# Mutating a helical minibinder against a DUF177 protein

The starting design was an 85-residue, three-helix minibinder set against a bacterial DUF177 domain-containing protein.

Target sequence: MLAFKILIDRLKGGHTLKIEEALDPSFLGPEEPELLFKTKVTVKGETYLTDDHLIIHLKAHTKVLIPCAICNQMTEKDLEIDNFYYTEPIEEIRGAVFDYSEALREALLIELPRTVECNGGKCPERAIIAPFLRAEARTDKTTHLPFADLDDIK

Starting binder: GPIERILERFFRRFRFFLLILEYRVLRFIRRQAKRNPPKRRELRKLRRRFRRLFEDNRRIRTLEEMFAFMQEFMELWQELIELLA

A model of the two together, with the target as the first chain:
Amino acid sequence: MLAFKILIDRLKGGHTLKIEEALDPSFLGPEEPELLFKTKVTVKGETYLTDDHLIIHLKAHTKVLIPCAICNQMTEKDLEIDNFYYTEPIEEIRGAVFDYSEALREALLIELPRTVECNGGKCPERAIIAPFLRAEARTDKTTHLPFADLDDIK
Amino acid sequence: GPIERILERFFRRFRFFLLILEYRVLRFIRRQAKRNPPKRRELRKLRRRFRRLFEDNRRIRTLEEMFAFMQEFMELWQELIELLA
Repeated sequence: MLAFKILIDRLKGGHTLKIEEALDPSFLGPEEPELLFKTKVTVKGETYLTDDHLIIHLKAHTKVLIPCAICNQMTEKDLEIDNFYYTEPIEEIRGAVFDYSEALREALLIELPRTVECNGGKCPERAIIAPFLRAEARTDKTTHLPFADLDDIK
Repeated sequence: GPIERILERFFRRFRFFLLILEYRVLRFIRRQAKRNPPKRRELRKLRRRFRRLFEDNRRIRTLEEMFAFMQEFMELWQELIELLA
């Protein structure tokens, strides 16, 4: 089975193919000190053709490590997509193979939270640095630039 | 020292925030390009310029670097707004 690749000829004739894989997370991009990919990306679902579109419908899950907003301890966070529904006009698919890796990458990374806090939201260091946290939060929340509108353009 | 640790924490959070900003901006532009065929070529060119800007700024560690990035980002964002108008 070729990771991320859908052989269009295998879907012709009304066939539905199941997708069930544990994918290497390297397609999510290079790791950075601020974002590590802890587990494989598990996907489960199916793909098929309509008269004029390729349909990919699946669930996806992975775990990442992100620094705690308060103490910088790398903190585990689940990224889940319960309903990844992707369509592509068949006429725009060049060749016999469609690769869904970029679409899946984009869908997973958009689920990253803006902040995470260790210890279930109860970082032990919160009380010590609370005044500095308010200053940093104001920088993020009071700007009227694209940062403030980020959720609106999702 | 303690001041250095506070600054390091601030810039680490800023670098993570830039990853989030990148993923959302690049997705936004791709969706606009898909929805607007006449502007698709220009939107894709602008998307590549945004991607390059983020890639060149993975390691911001100073206020000077941060403000330089923010200025360049705002210029590109203004171009995007004008293109979508």

The binder's first helix supplied most of the interface. Near its beginning, R9, R12 and R15 reached target loops around E34 and I70. In the middle, F16, L19, I20 and Y23 covered a hydrophobic patch including target L35, I66 and L112, while binder F17 and L21 joined F73, from the third helix, against target F147. Farther along, binder R24 and R30 formed salt bridges with target D151 and E106.

All structures and binding effects described here were computed, not measured in a laboratory. Each mutant was made from the best design so far, called the parent.

## 1. R9L

Once R9L was in the sequence, predicted affinity was far lower. The arginine had hydrogen-bonded to the backbone of target A69 and I70 and formed a salt bridge with E136. Leucine rested against target I70, C71 and N72, but that packing apparently could not replace the polar bonds.

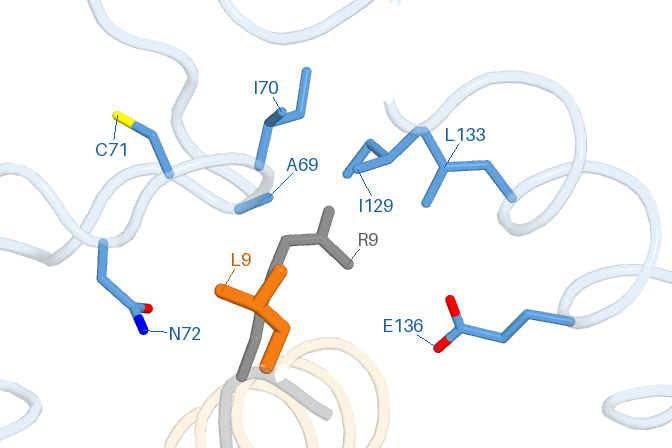
R9L, with the old side chain in gray, the new one in orange, and target residues including A69, I70 and E136 in blue. In every panel, a dashed line is a polar contact in that particular model; a bond that most other predictions lack is treated as absent in the text.

## 2. F10D

Carrying F10D, the modelled complex appeared about as stable as the parent, which was retained. The phenylalanine had made no consistent target contact. Aspartate sat near the like-charged target E136, and binder R13 lost its salt bridge to that residue, though new packing elsewhere may have compensated.

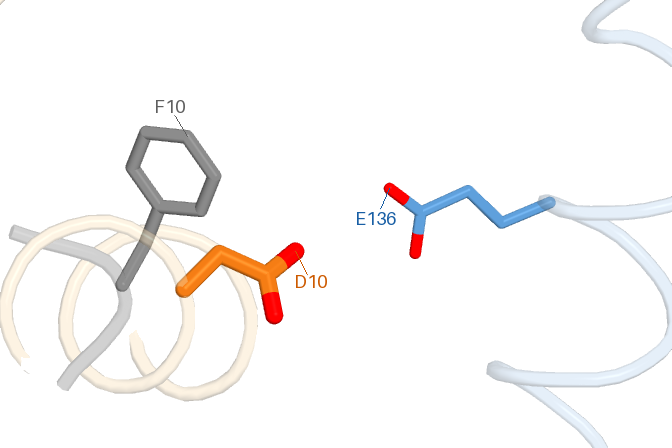
F10D beside target E136.

## 3. R12Q

For R12Q, the prediction was strongly unfavorable. Glutamine preserved the packing against target E34 and P67 but lost arginine's hydrogen bond to the P33 backbone. The shorter, neutral side chain probably lacked both the reach and the charge that suited this acidic loop.

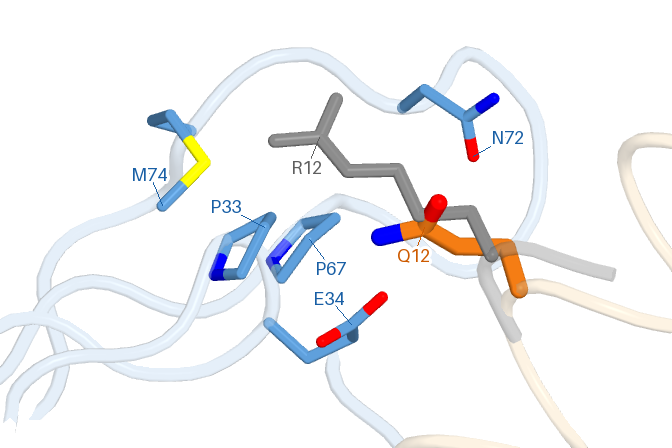
R12Q with target P33, E34 and P67.

## 4. K34L

In silico, K34L lowered affinity for the target. This lysine, late in the first helix, had only grazed target T87, and leucine found no lasting partner. Binder R30 also stopped packing against target E106, but these small changes did not clearly explain the loss.

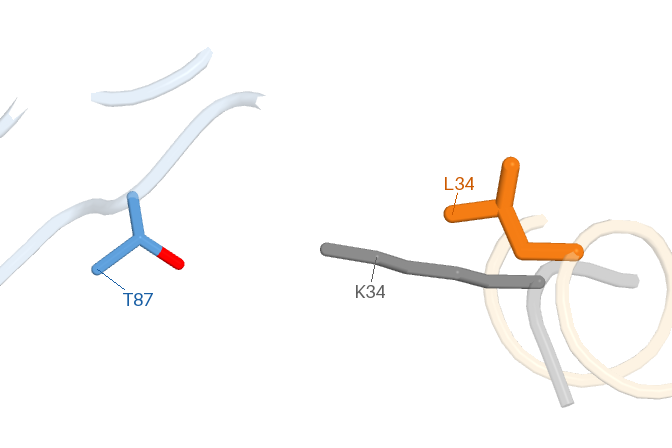
K34L with target T87.

## 5. F16Y

With F16Y in place, the binder was predicted to hold the target more tightly, and this mutant became the parent. Tyrosine kept the ring's contacts with target E34 and I66, added packing against R114 and hydrogen-bonded to the P113 backbone. Its hydroxyl likely tied an already well-seated ring to the neighboring loop. Binder R24 also gained a hydrogen bond to the backbone of target L150.

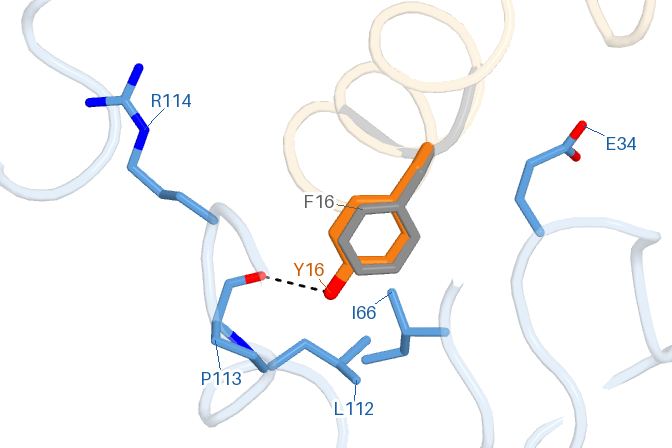
F16Y among target E34, I66, P113 and R114.

## 6. F17Q

Compared with the parent, the binder carrying F17Q showed essentially no change in predicted affinity, and the mutation was not kept. Phenylalanine had leaned on target F147 and L150, whereas glutamine hydrogen-bonded to the backbone of target R114. The new bond may have offset the lost hydrophobic contact.

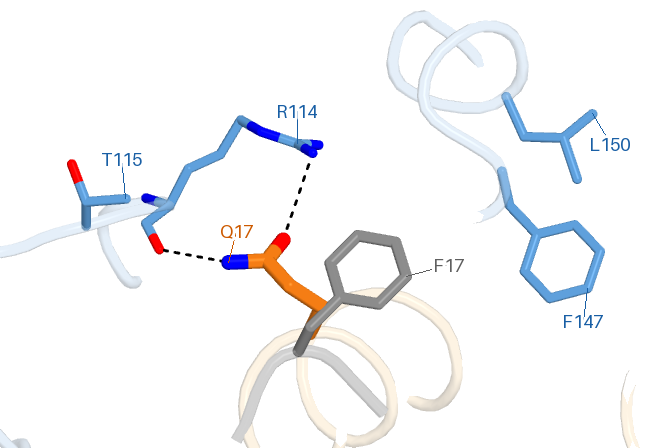
F17Q with target R114, F147 and L150.

## 7. L21M

Once L21M was introduced, computed affinity stayed about level, so the parent stood. Methionine touched target F147 and L150 just as leucine had, suggesting that this helical patch accepted either hydrophobic side chain.

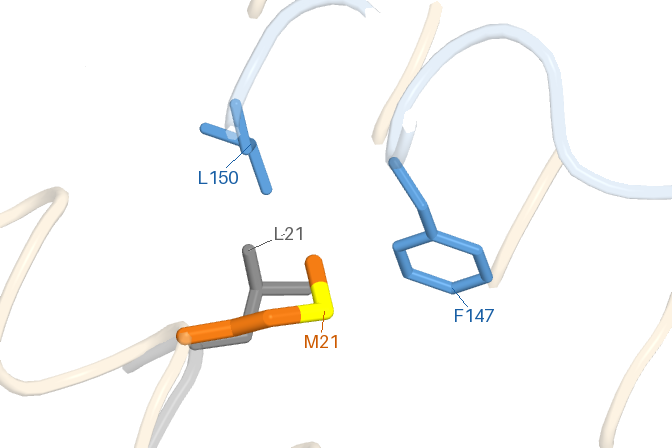
L21M beside target F147 and L150.

## 8. R30K

Carrying R30K, the predicted complex looked roughly as stable as the parent, and arginine was retained. Lysine preserved the packing and salt bridge with target E106 and added a bridge to E102. That extra pairing brought no evident benefit, perhaps because water competes well for surface charges.

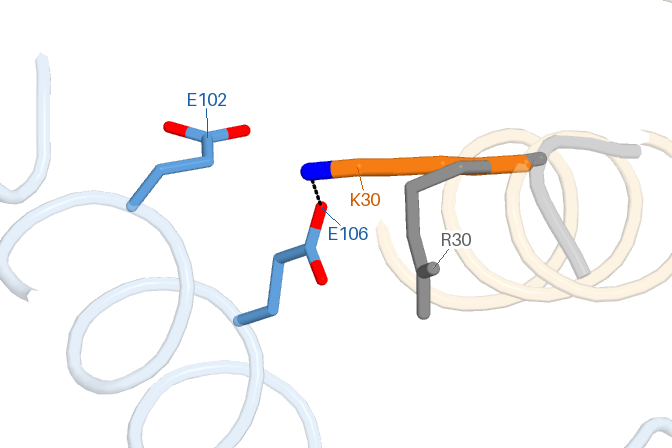
R30K with target E102 and E106.

## 9. Y16L

Y16L was computed to be highly unfavorable for binding. Leucine held on to target I66 alone, giving up tyrosine's packing against E34 and R114 and its hydrogen bond to the P113 backbone. Together with F16Y, this suggested that an aromatic ring spanned the site and the hydroxyl improved the fit.

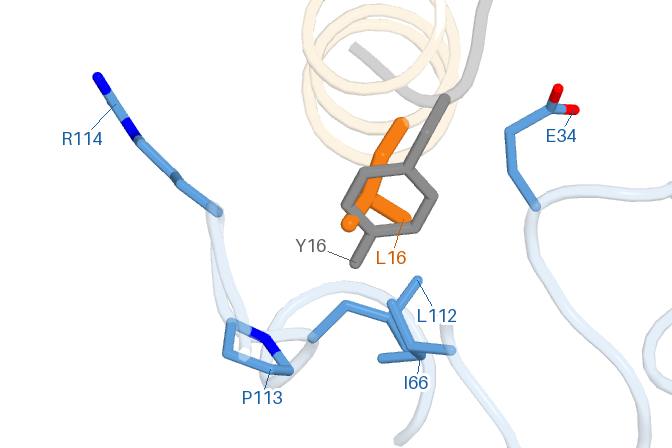
Y16L among target E34, I66, P113 and R114.

## 10. L19R

In silico, L19R reduced affinity. Leucine had nestled against target E32 and L35, while arginine only brushed them. Despite the nearby glutamate, no salt bridge formed, so the mutation seemingly surrendered useful packing for a charge with no partner.

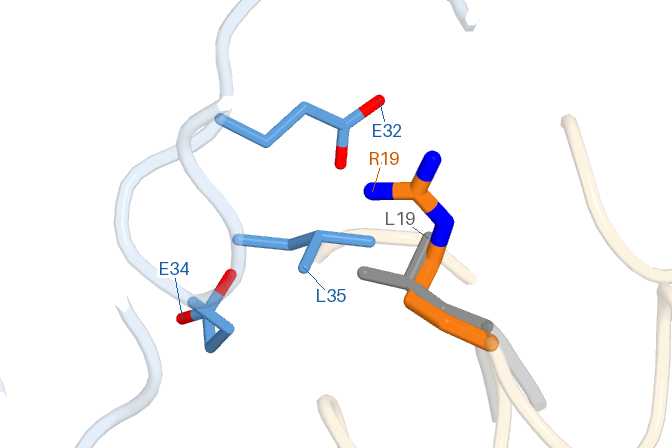
L19R with target E32, E34 and L35.

## 11. F17L

With F17L in place, the binder was expected to bind much as before, and the parent was unchanged. Leucine kept the contact with target F147 and exchanged L150 for R114. As with glutamine, the result implied that binder position 17 did not require a ring.

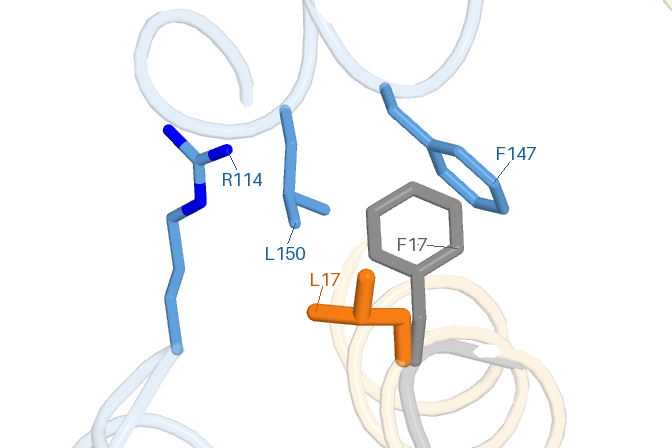
F17L with target R114, F147 and L150.

## 12. I20T

Relative to the parent, the I20T mutant showed about the same modelled affinity and was not carried forward. Isoleucine had lain against target R114 and L150 in the parent, and the smaller, more polar threonine met L112 instead. Binder W77 picked up contact with target L150, possibly cushioning the change.

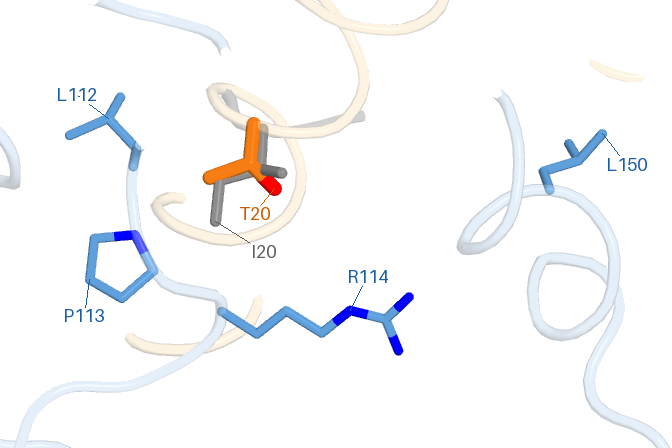
I20T near target L112, R114 and L150.

## 13. F73W

Once F73W was in the sequence, predicted affinity was effectively unchanged, and phenylalanine stayed. Both rings reached from the binder's third helix to target F147. Tryptophan's larger surface found no additional partner, which may be why it offered no advantage.

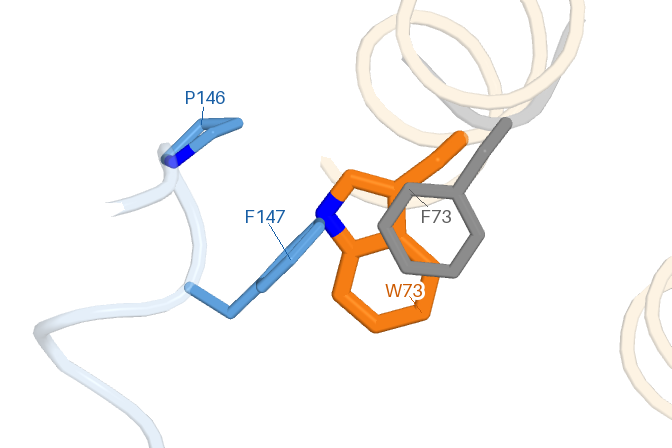
F73W beside target P146 and F147.

## 14. R13V

Carrying R13V, the modelled complex appeared more stable than the parent, making this mutant the new parent. Valine kept the packing against target A69 but gave up arginine's salt bridges to E136 and D140. One helical turn away, binder R9 switched its salt bridge from target E136 to E125 and its packing from I70 to C71 and N72. Removing a bulky, like-charged neighbor may have let R9 settle into a better position.

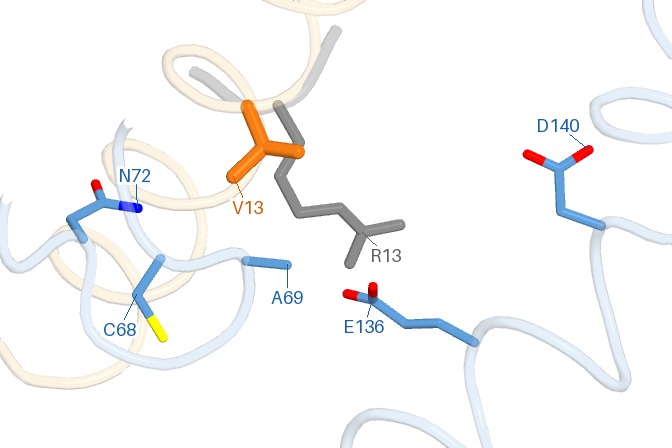
R13V with target A69, E136 and D140.

## 15. R9F

For R9F, the computed effect was sharply unfavorable. Phenylalanine touched only target N72, losing arginine's hydrogen bond to the I70 backbone, its contact with C71 and its salt bridge to E125. An aromatic ring seemed as unable as leucine to stand in for those polar interactions.

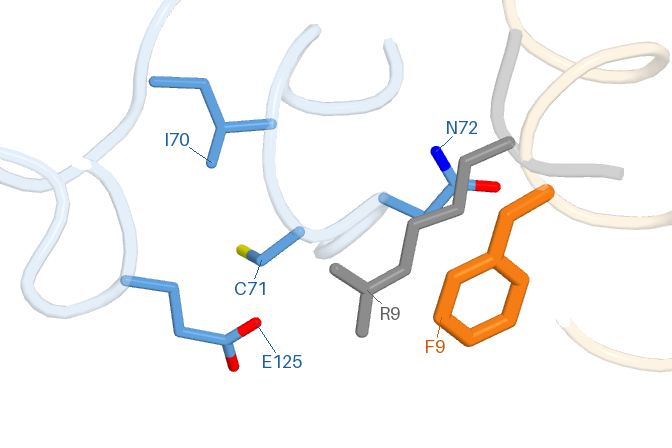
R9F among target I70, C71, N72 and E125.

## 16. R9E

In silico, R9E greatly weakened binding. Glutamate likewise retained only the contact with target N72. Its negatively charged side chain could neither donate a hydrogen bond to the target's I70 backbone nor pair with E125, suggesting that polarity alone was not enough.

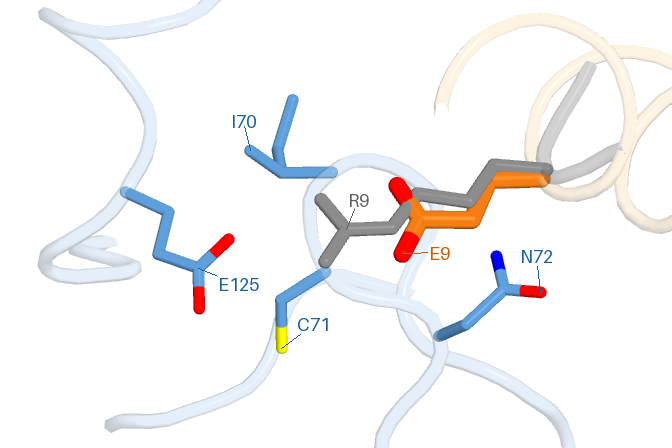
R9E among target I70, C71, N72 and E125.

## The final design

The best design carried F16Y/R13V and was predicted to bind better than the start, with a confidently modelled interface.

Final binder: GPIERILERFFRVFRYFLLILEYRVLRFIRRQAKRNPPKRRELRKLRRRFRRLFEDNRRIRTLEEMFAFMQEFMELWQELIELLA

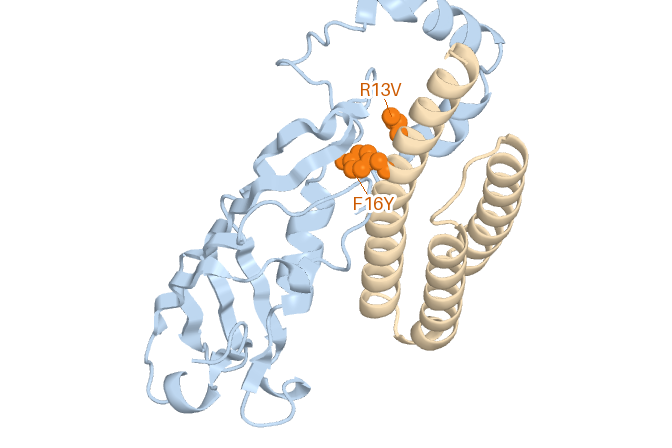
The final complex, with the target in pale blue, the binder in pale orange and the side chains of binder V13 and Y16 as orange spheres.

## What this target wants from a binder

The predictions favored a long helix with a hydrophobic middle and side chains that hydrogen-bond to the backbone of target loops. On the binder, that meant arginine at 9 for target I70 and E125, arginine at 12 for target P33, and tyrosine at 16 to span target E34, I66 and P113. Nonpolar residues were preferred over arginine at binder positions 13 and 19, with valine against target A69 and leucine against L35, even though acidic residues lay close to both.

Binder positions 10, 17, 20, 21, 30 and 73 tolerated the substitutions tried, with no predicted gain. The changes to avoid were hydrophobic or acidic residues at 9, glutamine at 12, leucine at 16, arginine at 19 and, for unclear reasons, leucine at 34. Overall, the predictions rewarded well-placed hydrogen bonds and close packing more than additional salt bridges.